# Editing a nanobody against an Lrp/AsnC regulator

The target is an Lrp/AsnC family transcriptional regulator from the TACK group.

Target sequence: MKSEKTVSAYVLITCDKGTEESVIEEIRHVDYVKEVQETFGAYNIIAKLVSRKAELIKKAISWQMRKISNVKSTLLLMEV

Starting nanobody, numbered sequentially along its chain: EVQLVESGGGLVQAGGSLRLSCVASGITISGRIMAWYRQPPGNERDWVATIYRKATAYADSVKGRFTVSRDNAKNTLYLQMNSLEPEDTATYYCWDFKNNIWGQGTLVTVSS

In silico complex, binder last:
Amino acid sequence: MKSEKTVSAYVLITCDKGTEESVIEEIRHVDYVKEVQETFGAYNIIAKLVSRKAELIKKAISWQMRKISNVKSTLLLMEV
Amino acid sequence: EVQLVESGGGLVQAGGSLRLSCVASGITISGRIMAWYRQPPGNERDWVATIYRKATAYADSVKGRFTVSRDNAKNTLYLQMNSLEPEDTATYYCWDFKNNIWGQGTLVTVSS
């Protein structure tokens, strides 16, 4: 049986105040997103992404997540 | 009461290494987003590194040289600094993202 390695990452997201619920729903549909929830502090939302390659996660962030209209910034945290 | 206490700073020659510690009390750091910032003399506070669980991010200026980690049993956040340069001279602060709490800082001076 062949075992495949995956890469996990978390993304911290800021969004326009009051848009958290709608942004979370859009983030659920971004490729590789496994979990998403509100958080408190300097960022509004944290999402977990899992893929076979870090490059795929980075592309999903730049091409899909950052295109969400109320998303202001993202910080990618990669598991090593 | 939440408190963060940094230590491990000092004077080191360029090319050297230091490990900074941040001991937390009043919170459990294992499930928290924690960060290191630094303030060079006469300058603004700059982001250095962030950690959440096993995931990390680093400022470009320190990537490959610095490693953030934590010891959940000791409720302690670490910053391992290797290949230190004079430009790394700063007061280093740990930061608790959720409570927006800073420590008092620990001074690192890197001499040429």

Every structure and verdict here reflects a model's picture of the interface, not a laboratory measurement.

## CDR1 and CDR3

The first design combines I33V and F97V. The binder's Ile33, in CDR1, touches target Leu12, while its Phe97, in CDR3, lies against target Thr39, Gly41, Ala42 and Tyr43. What does this pair do to binding strength?

Prediction: Binding strength increases, and this design becomes the current lead. Val33 still reaches Leu12, Val97 keeps Ala42 and Tyr43, and binder Thr50 gains a contact with target Leu75. The target loop may prefer a smaller neighbour than phenylalanine, but neither edit can be credited alone.

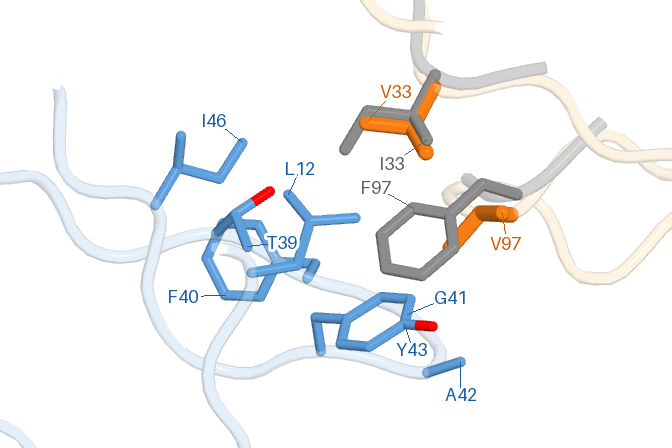
I33V and F97V near target Leu12 and Thr39 to Tyr43, with old side chains gray, new ones orange and target residues blue. In every panel, a dashed line is a polar contact in that particular model; a bond that most other predictions lack is treated as absent in the text.

## CDR2 along the target's strands

Binder Ala55 sits against target Leu77, Met78 and Glu79. If we are choosing what to order, should we expect A55Y to bind better or worse than the current lead?

Prediction: Worse; binding drops, so Ala55 stays. The tyrosine keeps those neighbours and adds target Ser8, Ala9 and Tyr10. Binder Lys54 also gains a salt bridge to Glu79, and binder Val97 a backbone hydrogen bond to target Ala42. These gains do not explain the drop, though fitting in a large ring may carry a cost.

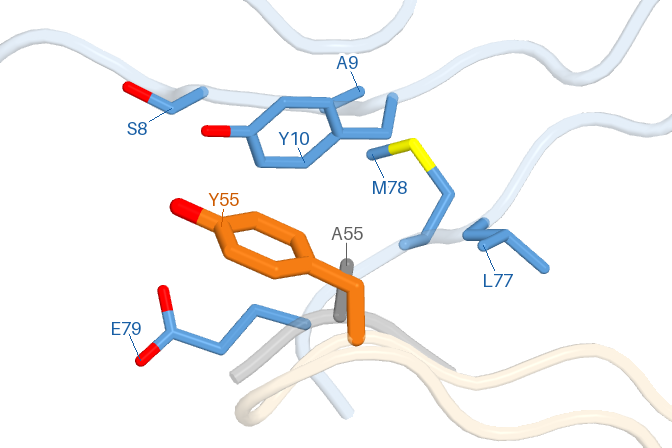
A55Y among target Ser8 to Tyr10 and Leu77 to Glu79.

Binder Arg53 hydrogen-bonds to target Tyr10, and binder Thr56 pairs its backbone with that of target Met78. Do R53H and T56S together weaken the interaction?

Prediction: No, it is essentially unaffected, and neither edit is kept. His53 rests against Tyr10 in place of the hydrogen bond. Ser56 preserves the link to Met78, which makes sense for a bond that uses no side-chain atoms.

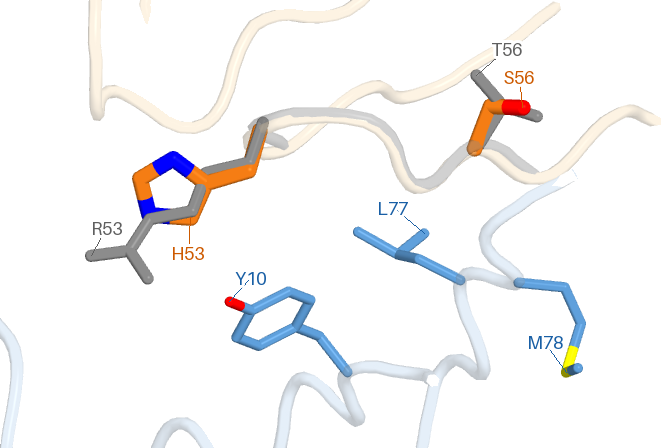
R53H and T56S beside target Tyr10, Leu77 and Met78.

## The base of CDR3

Binder Trp95 leans on target Ala42. Would the W95Y design bind less or more avidly than the current lead?

Prediction: About as avidly, and Trp95 stays. The smaller tyrosine only grazes Ala42, which suggests that close packing here contributes little.

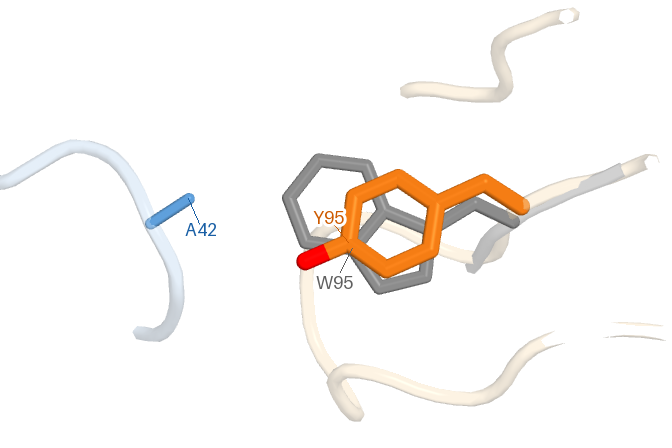
W95Y next to target Ala42.

## CDR2 and its surroundings

Now take Y52R with A57S. Binder Tyr52 lies against target Tyr10 and Ile46, and binder Ala57 against target Leu75 and Leu77. Would this count as affinity maturation?

Prediction: No, it erodes affinity severely, and both edits are dropped. The model cannot place the binder reliably, so there are no new contacts to read. Both edits bring polar groups to a largely hydrophobic surface, and either could be responsible.

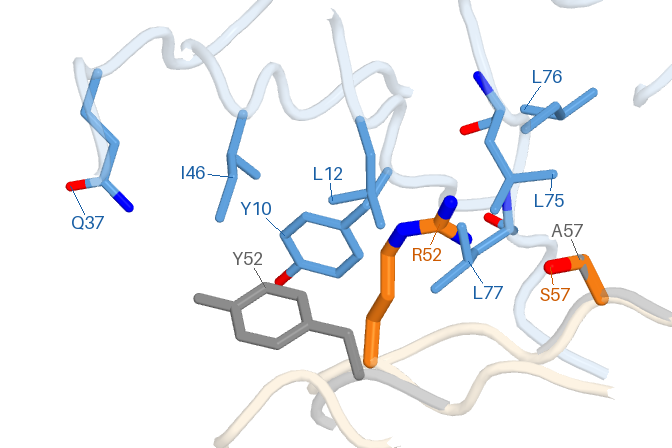
Y52R and A57S laid onto the current lead's pose, near target Tyr10, Ile46, Leu75 and Leu77.

Binder Lys54 touches target Glu79, and K54N removes the lysine's positive charge. How would you rate it: helps, hurts or neutral?

Prediction: Neutral, so Lys54 remains. Asn54 still touches Glu79, and a positive charge seems unnecessary here.

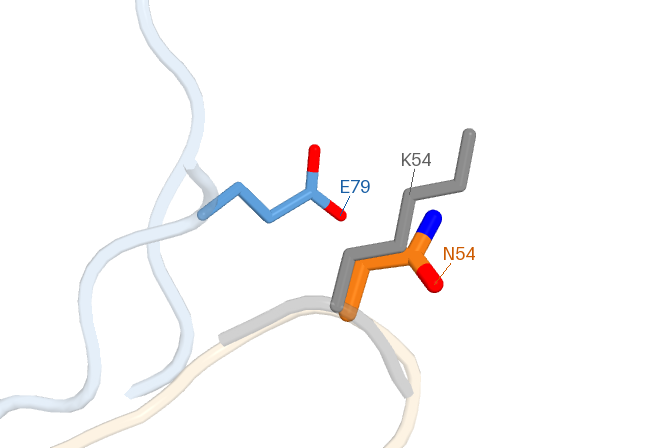
K54N next to target Glu79.

The next design pairs T50R with Y52H. Binder Thr50 meets target Leu75 and Leu77, while Tyr52 meets target Tyr10 and Ile46. What happens to binding strength?

Prediction: It decreases sharply, and the current lead stands. No dependable binding arrangement emerges. A long, charged arginine may suit the leucines poorly, and histidine offers less hydrophobic surface than tyrosine, but this design cannot separate the two effects.

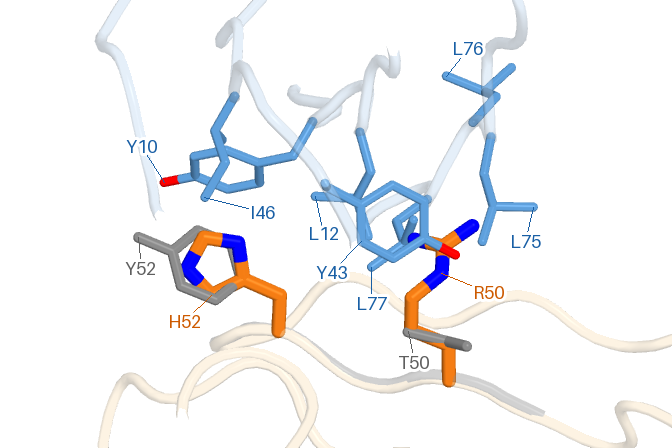
T50R and Y52H overlaid on the current lead's pose, with target Tyr10, Ile46, Leu75 and Leu77.

Y52N, on its own, swaps the ring facing target Tyr10 and Ile46 for a short amide. Is that a better or worse binder to order?

Prediction: Much worse, and Tyr52 is retained. The binder's position becomes uncertain. This time the loss belongs to position 52 alone, probably because asparagine cannot replace the ring's packing.

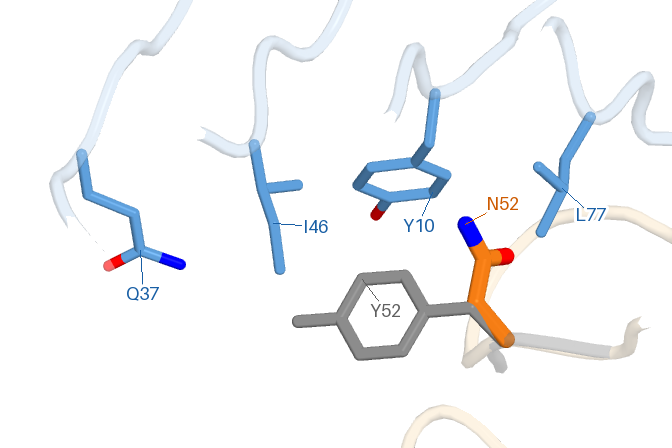
Y52N set into the current lead's pose, near target Tyr10, Gln37 and Ile46.

Consider V33A in CDR1 with R53P in CDR2. Val33 touches target Leu12, and Arg53 hydrogen-bonds to target Tyr10. Does the pair weaken the interaction?

Prediction: Yes, greatly, and neither edit goes forward. The model finds no trustworthy way to seat the binder. Alanine may fall short of Leu12, while proline gives up the side-chain hydrogen bond and may distort CDR2. Either or both could matter.

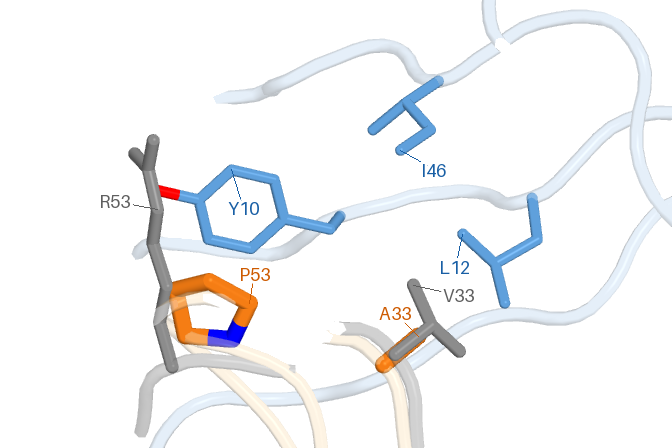
V33A and R53P laid onto the current lead's pose, with target Tyr10, Leu12 and Ile46.

Y52M offers a flexible, hydrophobic side chain where the tyrosine meets target Tyr10 and Ile46. Can you tell whether it binds less or more avidly?

Prediction: Far less avidly, so the edit is discarded. The modelled complex is too uncertain to interpret. Hydrophobicity alone appears insufficient, and the site may need tyrosine's flat ring, its hydroxyl or both.

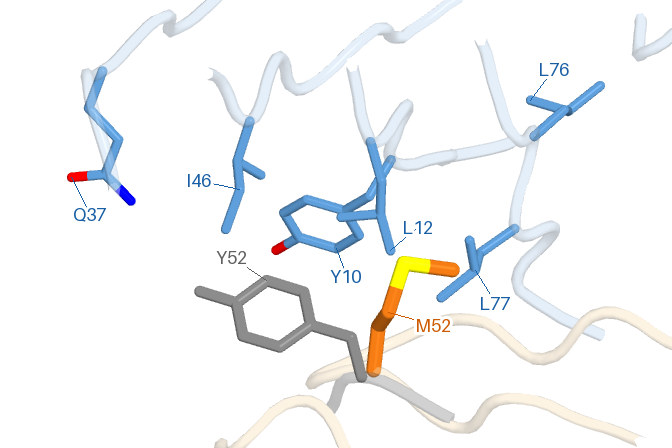
Y52M overlaid on the current lead's pose, near target Tyr10, Leu12, Gln37 and Ile46.

A55S adds just a hydroxyl to the binder's alanine beside target Leu77, Met78 and Glu79. Is this an affinity-maturing edit?

Prediction: No, affinity erodes steeply, and Ala55 stays. The binder has no reliable placement, so contacts cannot tell us why. Size alone is an unlikely cause, since the much larger tyrosine does less harm. Perhaps a hydroxyl so near the backbone is buried without a partner.

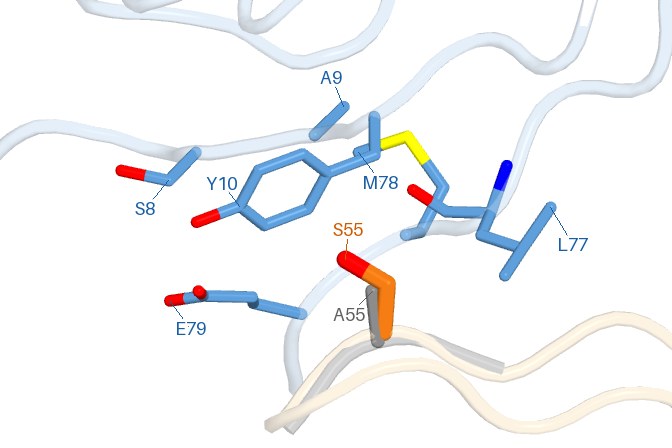
A55S set into the current lead's pose, between target Ser8 to Tyr10 and Leu77 to Glu79.

Next come Y52L and T56V. Binder Tyr52 contacts target Tyr10 and Ile46, and binder Thr56 bonds to the backbone of target Met78. Does the pair help, hurt or make no difference?

Prediction: It hurts badly and is not kept. Val56 holds the backbone bond, while Leu52 touches Tyr10 but loses Ile46. Given the other edits at 52, leucine is the likelier cause, although it is not tested alone.

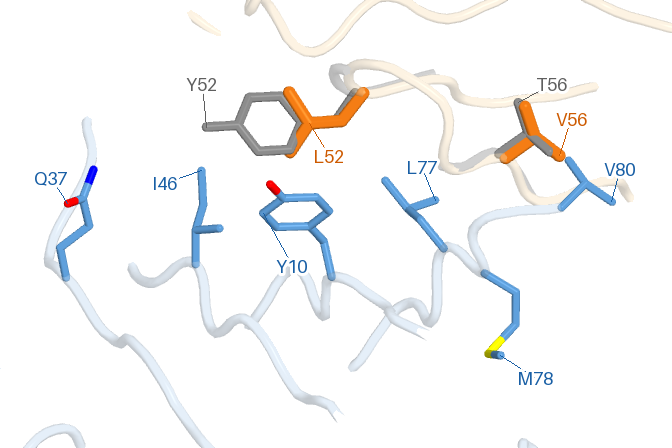
Y52L and T56V with target Tyr10, Ile46, Leu77 and Met78.

## CDR3 and CDR2 beside the target's loops

Binder Lys98, in CDR3, only brushes target Phe40 and Gly41. What impact does K98S have on binding strength?

Prediction: Binding strength increases, and K98S joins the current lead. Ser98 is just as lightly engaged, but neighbouring Val97 gains a backbone hydrogen bond with target Ala42. The benefit may be indirect, with the shorter, uncharged side chain letting CDR3 settle against the loop.

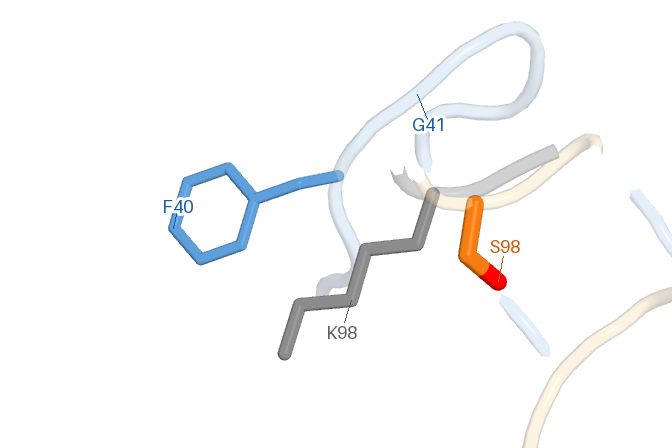
K98S beside target Phe40 and Gly41.

Back in CDR2, K54R replaces the lysine that touches target Glu79. Would we be ordering a better or worse binder than the current lead?

Prediction: Neither; it is about the same, and Lys54 stays. Arg54 keeps the contact and adds a salt bridge to Glu79. Since asparagine also fares similarly, the charge pair seems worth little, perhaps because water competes for it.

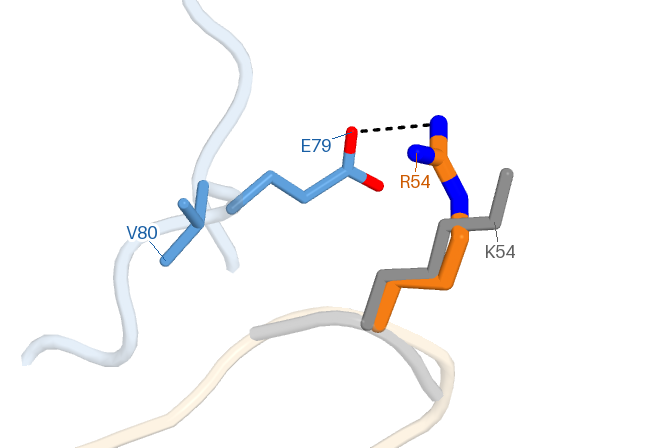
K54R beside target Glu79 and Val80.

Now combine Y52L with A55D. Binder Tyr52 faces target Tyr10 and Ile46, and binder Ala55 faces target Leu77, Met78 and Glu79. Is the interaction weakened?

Prediction: Yes, by a wide margin, and the current lead is unchanged. The model settles on no convincing complex. Besides the loss of the ring, aspartate would put a negative charge near Glu79 and hydrophobic Leu77, so both edits are plausible causes.

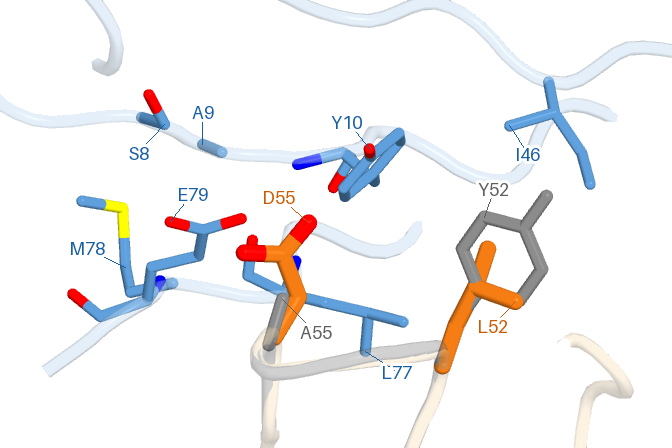
Y52L and A55D laid onto the current lead's pose, with target Tyr10, Ile46 and Leu77 to Glu79.

In CDR3, binder Val97 touches target Tyr43 and shares a backbone hydrogen bond with target Ala42. Would V97N mature affinity?

Prediction: Yes, affinity improves, and this design becomes the current lead. Asn97 hydrogen-bonds to the backbone of target Phe40, Ala42 and Tyr43 and nestles against Gly41 and Tyr43. Binder Trp95 now reaches Tyr43 too. An amide can both donate and accept hydrogen bonds, so it probably satisfies this loop's backbone as valine and phenylalanine side chains cannot.

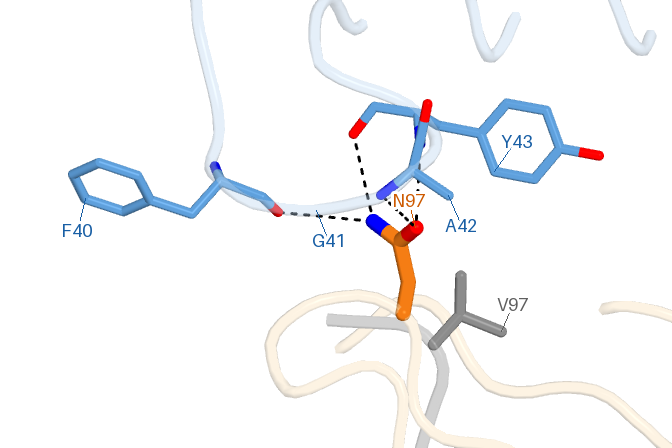
V97N with target Phe40, Gly41, Ala42 and Tyr43.

## The whole interface

The best design carries I33V, F97N (by way of valine) and K98S. It is predicted to bind far better than the starting nanobody, and its interface is modelled with confidence.

Final sequence: EVQLVESGGGLVQAGGSLRLSCVASGITISGRVMAWYRQPPGNERDWVATIYRKATAYADSVKGRFTVSRDNAKNTLYLQMNSLEPEDTATYYCWDNSNNIWGQGTLVTVSS

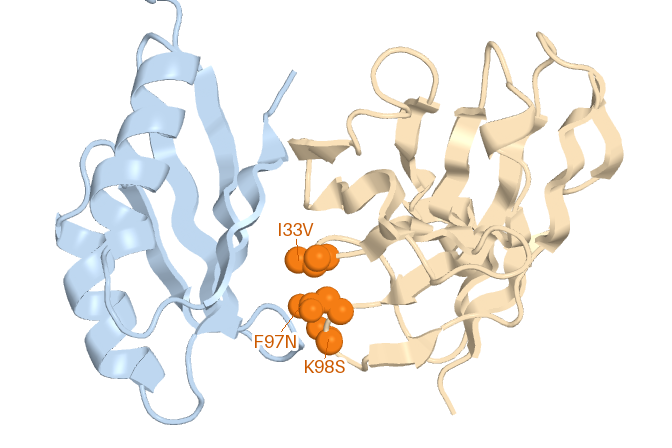
The final complex, with the target pale blue, the binder pale orange and side chains that differ from the start as orange spheres.

So what does this target want? Along its strands, the predictions favor keeping the binder's CDR2 intact, above all Tyr52 and Ala55. Tyr52 covers target Tyr10 and Ile46 and, in the final design, hydrogen-bonds to target Gln37. Small, nonpolar Ala55 fits beside target Leu77 to Glu79. Around them, binder Thr56 pairs with the backbone of target Met78, binder Trp47, Thr50 and Ala57 cover the target's Leu75 and Leu77 patch, and binder Val33 meets target Leu12.

At the target's Phe40 to Tyr43 loop, the predictions favor a compact hydrogen-bonding side chain, asparagine, at binder position 97, with a small serine at 98. Binder positions 54 and 95 tolerate the replacements tried, as do 53 and 56 with histidine and serine, but none of these gains anything.

The predictions argue against replacing Tyr52 or adding bulk or polarity at 55. Less certainly, because they come only in pairs, they also disfavor T50R, A57S, V33A and R53P.